# Side-chain changes in a minibinder against proteasome assembly chaperone 2

A binding site made largely of loops poses a mixed chemical problem: hydrophobic side chains and prolines lie among charged groups and exposed backbone, and a partner must cover the former while satisfying the latter. Proteasome assembly chaperone 2 from Euphyllophyta presents such a site, here to a 91-residue minibinder. All structures and binding effects described below are predicted by computation, and none is measured.

Target sequence: MEITLEEEGRSLSADCSTLLLPGLSIGNVGQLAIDLLISSTGARRIGYLDEPSVLPCVGNDAYGPAPEGDLALPLEAYESPSYALSLFQQRSPVIKGMMIEFAKNLAHFASSIGKKHVVILSSLDSGRRKTIDASSNIQIYYISSASDDGTDNDCEKLGWKRLEEYDPSQRRWKYLNYLAEGNPIQEDVFTYDDELVDDDYFPGLPFAALFSCCKAKGMRVTCLLGYCSEGDNISDSFQLAEAACRLLGLSPDKFCGNGHGGWILPLSWRTVYGPPPDMSLF

Starting binder sequence: MSLLDNVLVLLLIDKKTGDIEPYFPDMDNPKESYKELKKLVKEAKESGEYAVNTVSEDELKEVIKNADEEQKEKLQEVLDKLKEYKEKVEN

This is the structural model for those sequences.
């Protein structure tokens, strides 16, 4: 994984030791939450990451009107120095069979540029939520590198619940951690990527590979998770972005957004949940 | 469920003629391809002669349904190229 800087003579800020990124999942909630944070913190694209395991694609600029807008790229690096934040936005999925390679490359890169805390924003299918949890008022689940069982006292104080399905002694989590530490794929076992297509296994989701690989590099890692369903995911993205702010000691009221509780909505949100693009231009 | 449903195609639409030009990154040289596509979009926007849009496969299918017969053939060719591109990436 290598960065191409947007402009010559720019460099990565040493003050941005916290990295926010999405774990791609149902409803694109993590991606939406990162876009909300980019827009609201006034983050600037510093460059884009050349990563062979991410599907090459292009998109519309999420934040700039024409003609000032730029082309959106598969894996983008943003910084907000005033909030001491670094943000990676992933706009394209990982190529089938390459999730662990992607997560290892990202973790290595993040570590090599001096990131100290990685915060992963992702979502879980509400159809898999336990009935007992669905009767609670808990909106945010987490796993953290603060202890071996994923518990974090700071997350508990915020009213969040540890994801009970996280169990590092369980075979699938144990194998994920084994691979994340740089060990070779065992010849007589299903590949990790075959298990990533199995919706019944949380260790097969992108957030799990990212968490395990970043933890194996010795960074502090926190994963924040919201249950959702496909559909209107804007509300879910606000909840997840707000949770990230609470974890990091940021106040949305200070983002200076008009009429949205301080939030500055990404321009792209006008088209994400609206009708298709104006076909009269085609 | 495939994550490839998030793959987008770049369309440049000539505002005078309605002609549509699709663009994809070169899978064998994506880094250079991104530089070329960034330059293309910038030039297209500055000219004022093109609309620039990025569409998913599902959005493209909807455009095809609503297009006249002349545009349907062009757009179907774009859709076929997008599907071929996705298959190359999955293999």
């Amino acid at each position: 994984m290598e960065i191409t800087l947007e402009e010559e003579g720019r460099s990565l800020s040493a003050d941005c030791s916290t990295l926010l990124l999405p774990g791609l999942s149902i409803g694109n909630v993590g991606q939406l939450a990162i876009d909300l944070l980019i827009s609201s913190t006034g983050a600037r694209r510093i460059g884009y990451l050349d990563e062979p395991s991410v599907l090459p694609c292009v998109g519309n600029d999420a934040y700039g009107p024409a003609p000032e807008g730029d082309l959106a790229l598969p894996l983008e690096a943003y910084e907000s120095p005033s909030y001491a934040l670094s943000l990676f936005q992933q706009r394209s999925p990982v190529i089938k069979g390459m999730m662990i390679e992607f997560a290892k490359n990202l973790a290595h890169f993040a570590s090599s540029i001096g990131k100290k805390h990685v915060v992963i924003l992702s979502s879980l299918d509400s159809g898999r939520r336990k009935t007992i949890d669905a009767s609670s008022n808990i909106q945010i689940y987490y796993i953290s590198s603060a202890s071996d069982d994923g518990t974090d006292n700071d997350c508990e104080k915020l009213g969040w619940k540890r994801l009970e399905e996280y169990d590092p002694s369980q075979r699938r989590w144990k194998y994920l951690n084994y691979l994340a530490e740089g060990n070779p794929i065992q010849e007589d076992v299903f590949t990790y990527d075959d298990e990533l297509v199995d919706d019944d296994y949380f260790p097969g989701l992108p957030f799990a590979a990212l968490f395990s690989c970043c933890k194996a590099k010795g960074m502090r890692v926190t994963c924040l998770l919201g249950y959702c369903s496909e559909g209107d995911n804007i509300s879910d993205s606000f909840q997840l972005a707000e949770a990230a702010c609470r974890l990091l000691g940021l106040s949305p009221d200070k983002f200076c957004g008009n009429g949205h509780g301080g939030w500055i909505l990404p321009l792209s949100w006008r088209t994400v949940y609206g009708p298709p693009p104006d076909m009269s231009l085609f | 469920m495939s994550l490839l449903d998030n793959v987008l195609v770049l369309l440049l639409i000539d505002k005078k003629t309605g002609d549509i030009e699709p663009y994809f990154p070169d899978m064998d040289n994506p880094k250079e391809s991104y530089k070329e596509l960034k330059k293309l979009v910038k030039e297209a926007k500055e000219s004022g002669e093109y609309a620039v849009n990025t569409v998913s496969e599902d959005e493209l299918k909807e455009v095809i349904k609503n297009a006249d017969e002349e545009q349907k053939e062009k757009l179907q060719e774009v859709l076929d190229k997008l599907k071929e591109y996705k298959e190359k990436v999955e293999n």

Each mutant carries a single change and is compared with the parent sequence, meaning the best design up to that point.

## 1. L8R

The L8R mutant is predicted to bind far more strongly than the parent sequence. In this binder loop, Leu8 rests against target Val58, whereas arginine reaches target Tyr273. Nearby, binder Ser2 gains a backbone hydrogen bond to target Glu230, binder Leu3 moves from target Pro93 to Leu24, and binder Val7 takes up the Pro93 contact. The benefit may come both from arginine's ability to lie against an aromatic ring and from this resettling of the N-terminus. L8R is carried forward.

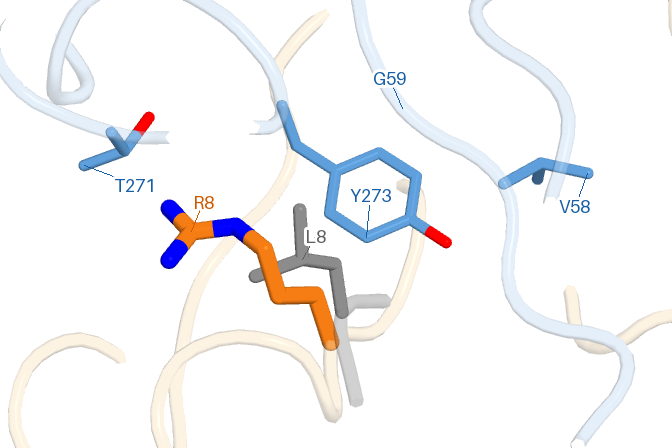
L8R beside target Val58, Gly59 and Tyr273, with the old side chain gray, the new one orange and target residues blue. These views use one predicted model apiece and draw its polar contacts as dashes; the description keeps to bonds found in a majority of the models.

## 2. E90L

Under E90L, interaction with the target is expected to be disfavoured. Glu90, in the binder's C-terminal loop, makes a backbone hydrogen bond to target Lys96, which leucine only grazes. Binder Ser2 and Val7 also lose their newly formed contacts. An acidic residue probably suits the neighbourhood of a lysine better than a hydrocarbon does, and Glu90 stays.

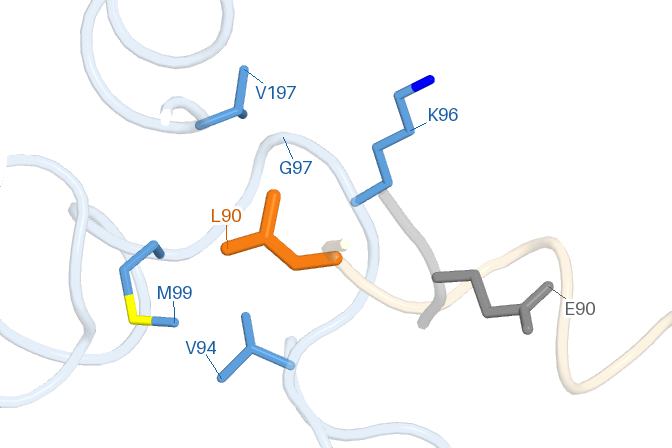
E90L near target Val94, Lys96 and Gly97, with the old binder laid onto the new pose.

## 3. K88L

If the binder undergoes K88L, its complex is predicted to form more readily. At this position in helix 3, both residues touch target Leu55 and share a main-chain hydrogen bond with target Lys96. Leucine is plausibly the better partner for Leu55, and it removes a positive charge near Lys96. Elsewhere, binder Met1 and Asn53 gain hydrogen bonds to target Gly27 and Asn60, respectively. K88L joins the parent sequence.

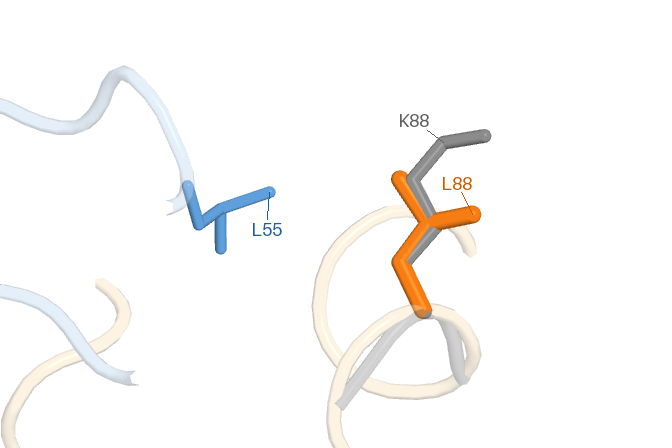
K88L beside target Leu55.

## 4. V63I

After V63I, the binder shows roughly the same computed affinity as the parent sequence. Val63 in helix 2 has no persistent contact in the parent, while isoleucine reaches target Met279 and Phe282. The added packing may be offset by losses elsewhere, including the backbone bond between binder Met1 and target Gly27. The change is not kept.

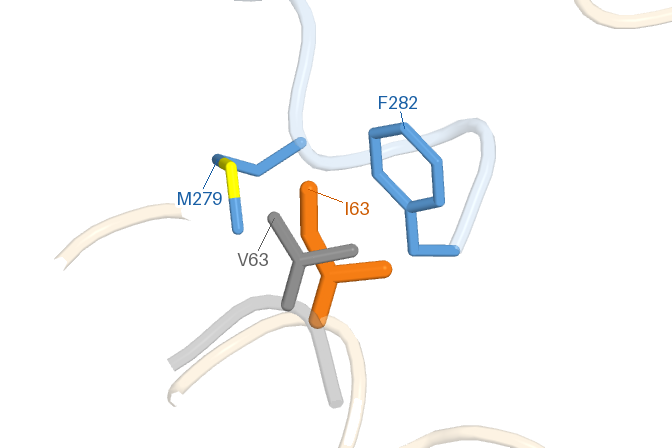
V63I beside target Met279 and Phe282.

## 5. V89M

Per the model, binding after V89M moves sharply downward. Valine and methionine at this helix 3 position both meet target Leu55 and Pro93, but the binder's N-terminus loses backbone hydrogen bonds to target Gly27, Glu230 and Gly231. One reading is that the longer side chain fits only by displacing neighbouring parts of the binder. Val89 is retained.

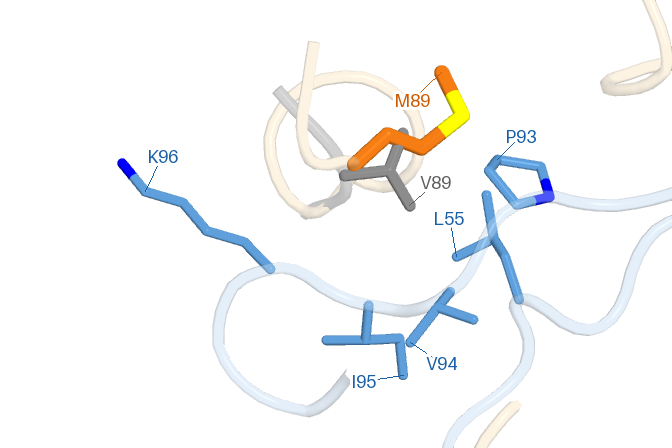
V89M among target Leu55, Pro93, Ile95 and Lys96.

## 6. K38Y

The K38Y mutant is predicted to bind more weakly than the parent sequence. Lys38 in helix 1 forms a salt bridge with target Glu6 and lies against target Tyr48 and Leu71. Tyrosine offers Glu6 a hydrogen bond instead and exchanges Leu71 for Leu73, while binder Tyr34 loses target Val58. The ion pair appears worth keeping despite the like charge of target Arg45 nearby, and Lys38 remains.

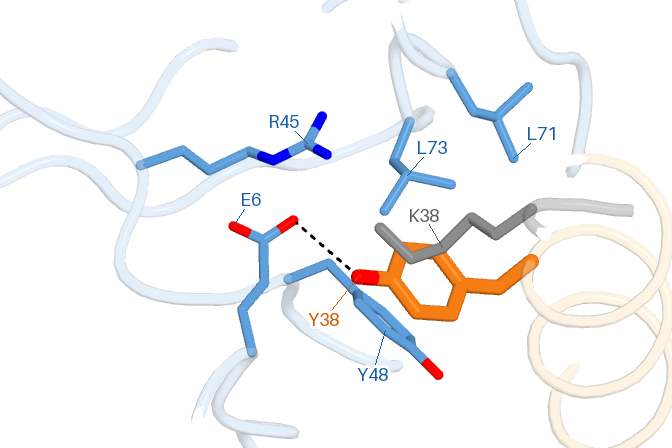
K38Y among target Glu6, Arg45, Tyr48, Leu71 and Leu73.

## 7. T54L

With T54L, the modelled interaction is disfavoured. Thr54, on binder strand 3, sits against target Gly59 and Asn60 and hydrogen-bonds to the Asn60 backbone. Leucine keeps the packing and adds target Leu71, but the hydrogen bonding disappears and the binder's N-terminal contacts rearrange. Extra hydrophobic surface seemingly cannot replace a hydroxyl that satisfies the target's main chain, so the change is set aside.

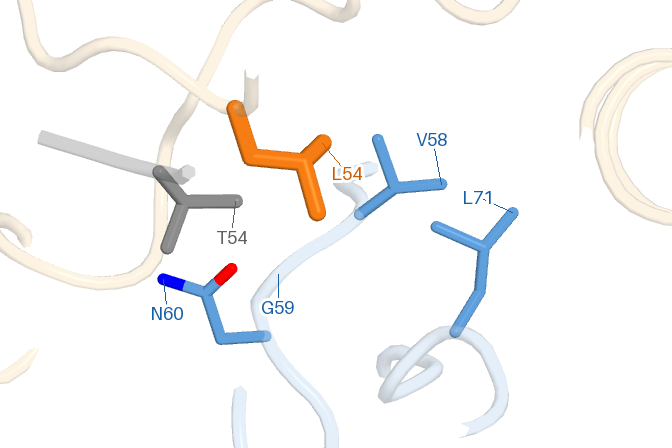
T54L beside target Val58, Gly59, Asn60 and Leu71.

## 8. K45Y

If the binder takes on K45Y, its complex is expected to form more readily. Lys45 in helix 1 only brushes target Glu68. Tyrosine lies along target Pro67, Glu68 and Gly69 and hydrogen-bonds to the Pro67 backbone, while binder Leu10 gains contact with target Val58 and Gly59. A flat ring with a polar tip seems well matched to this target loop. K45Y is carried forward.

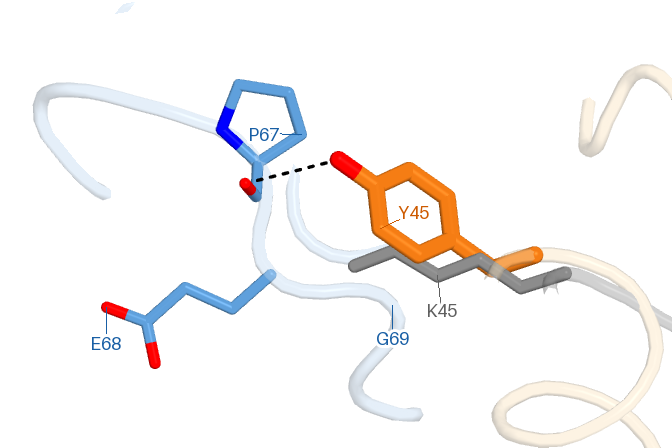
K45Y beside target Pro67, Glu68 and Gly69.

## 9. N6K

After N6K, the binder shows a predicted loss in affinity. Asn6, in the N-terminal loop, hydrogen-bonds to target Asn28 and touches target Pro93. Lysine keeps these partners and adds target Leu24 and Gln31, so its own contacts do not explain the result. The cost may lie with binder Met1, Leu3 and Val7, which each give up an interaction. Asn6 stays.

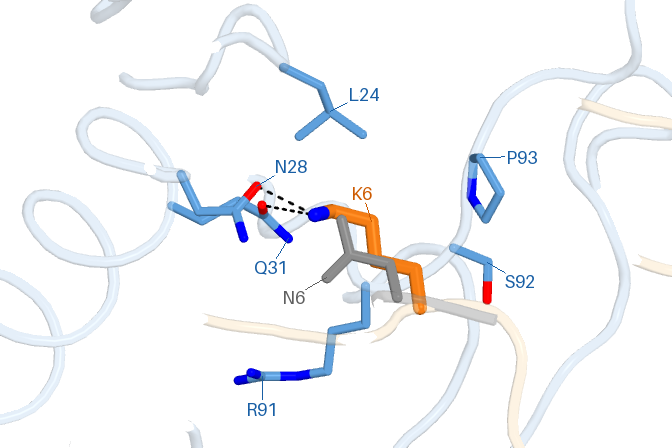
N6K among target Leu24, Asn28, Gln31 and Pro93.

## 10. Y45R

Modelled binding after Y45R moves downward relative to the parent sequence. Arginine hydrogen-bonds to the backbone of target Pro67, Glu68 and Gly69, but retains tyrosine's packing only at Glu68, and binder Leu10 loses target Val58 and Gly59. Since lysine also ranks below tyrosine, this loop probably rewards coverage by a ring more than positive charge or added hydrogen bonds. Tyr45 is retained.

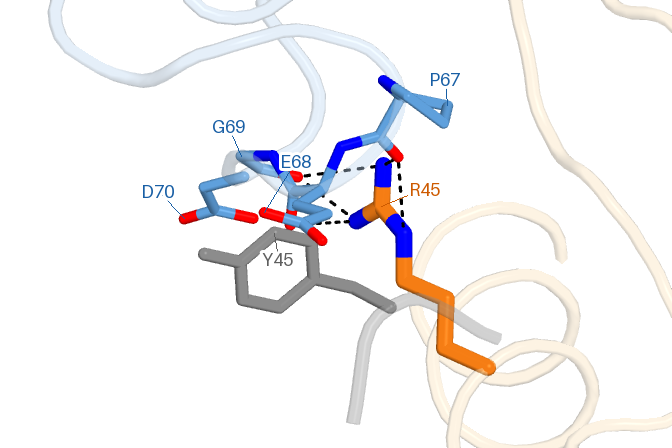
Y45R beside target Pro67, Glu68, Gly69 and Asp70.

## 11. L3V

The L3V mutant is predicted to bind about as strongly as the parent sequence. Leu3, in the N-terminal loop, contacts target Leu24 and Ser25; valine does likewise and also meets target Pro93. Either aliphatic side chain appears adequate here, and the parent sequence is unchanged.

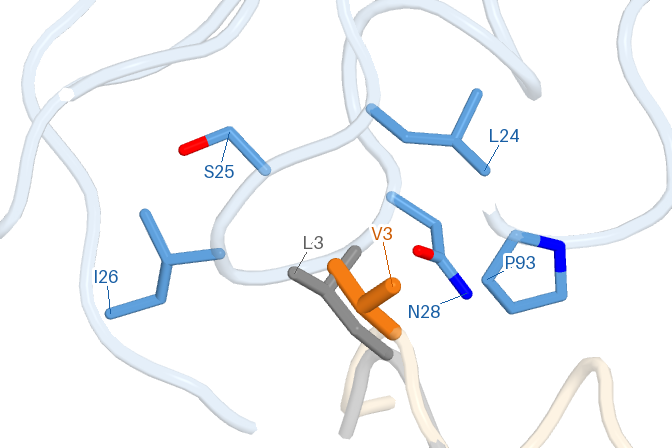
L3V near target Leu24, Ser25 and Pro93.

## 12. V7L

Under V7L, the computed interaction is strongly disfavoured. Both residues at this loop position touch target Leu55 and Pro93. With leucine, however, binder Asn6 leaves Pro93, binder Glu90 loses its bond to target Lys96, and binder Lys42 loses its salt bridge to target Asp70, although some contacts form elsewhere. As with V89M, the space beside Leu55 and Pro93 may be too tight for a larger residue. Val7 remains.

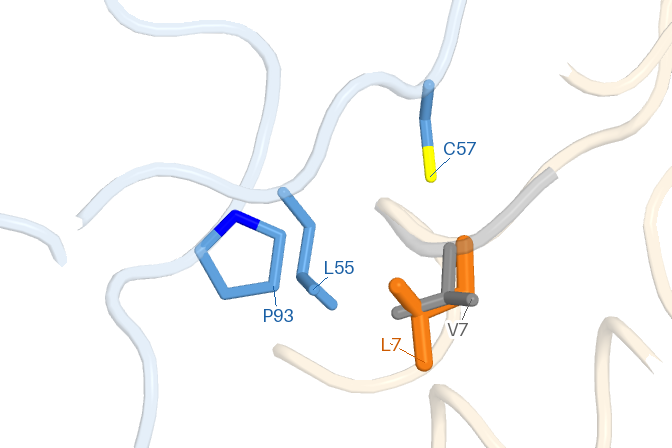
V7L beside target Leu55, Cys57 and Pro93.

## 13. Y85V

If the binder undergoes Y85V, its complex is predicted to form about as readily as before. Valine preserves the contact that Tyr85 makes from helix 3 to target Leu55, which suggests that the ring is dispensable. Binder Met1 and Glu90 lose backbone hydrogen bonds without evident net cost, so such losses alone are an uncertain guide to outcome. The change is not adopted.

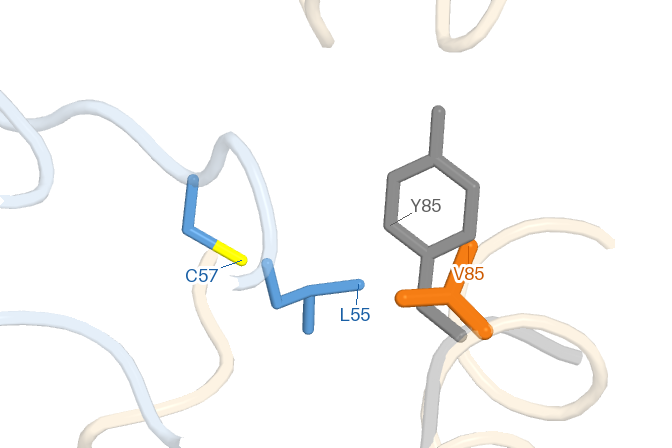
Y85V beside target Leu55 and Cys57.

## 14. K42S

After K42S, the binder shows a loss in predicted affinity. From helix 1, Lys42 hydrogen-bonds to the backbone of target Glu68, lies against Gly69 and forms a salt bridge with Asp70. Serine makes no lasting contact, presumably lacking both the reach and the charge. Binder Lys38 pairs with target Asp70 instead, apparently without making up the difference. Lys42 stays.

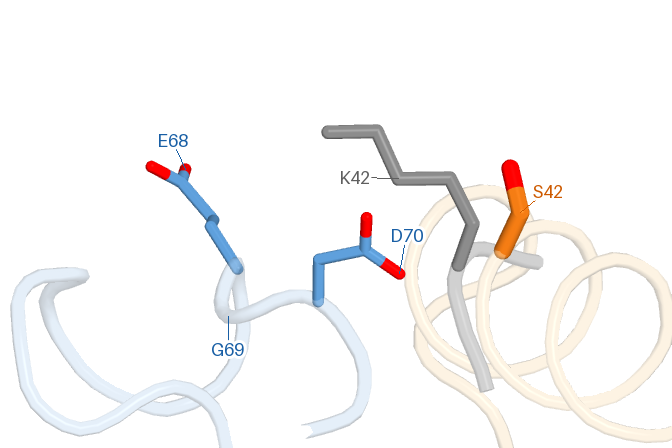
K42S beside target Glu68, Gly69 and Asp70.

## What the target asks of a binder

The best design combines L8R, K45Y and K88L. It is predicted to bind far better than the start, with a confidently modelled interface.

Final binder sequence: MSLLDNVRVLLLIDKKTGDIEPYFPDMDNPKESYKELKKLVKEAYESGEYAVNTVSEDELKEVIKNADEEQKEKLQEVLDKLKEYKELVEN

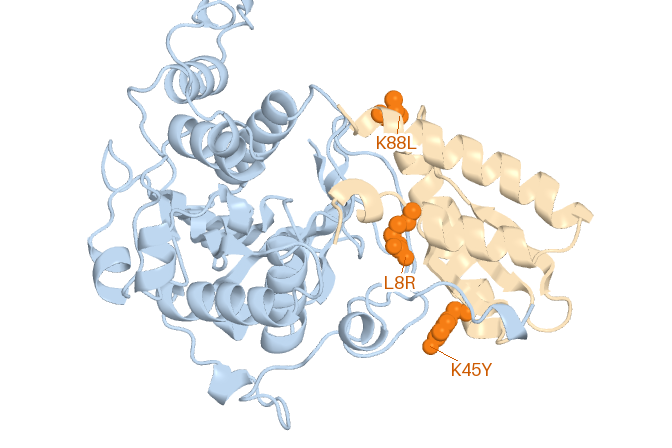
The final complex, with the target pale blue, the binder pale orange and the side chains that differ from the start as orange spheres.

The predictions favour compact hydrophobic residues around target Leu55 and Pro93: valine at binder positions 7 and 89, accompanied by leucine at 88 and glutamate at 90. In the binder's N-terminal loop they prefer asparagine to lysine at 6 and strongly prefer arginine to leucine at 8. Arg8 is not among the final design's steady contacts, so its effect may be indirect.

Along binder helix 1, Tyr34 covers a hydrophobic patch that includes target Tyr48, Pro56 and Val58, although no mutant tests it. The predictions favour lysines at binder positions 38 and 42, facing target Glu6 and Asp70, and tyrosine at 45 against the target's Pro67 loop. On strand 3, they favour threonine at 54 for hydrogen bonding to target Asn60. Binder positions 3, 63 and 85 tolerate the aliphatic replacements examined. The changes to avoid, on these predictions, are those that strip out the salt bridges or the threonine hydroxyl, replace the ring at 45 with a basic side chain or, above all, enlarge Val7 or Val89.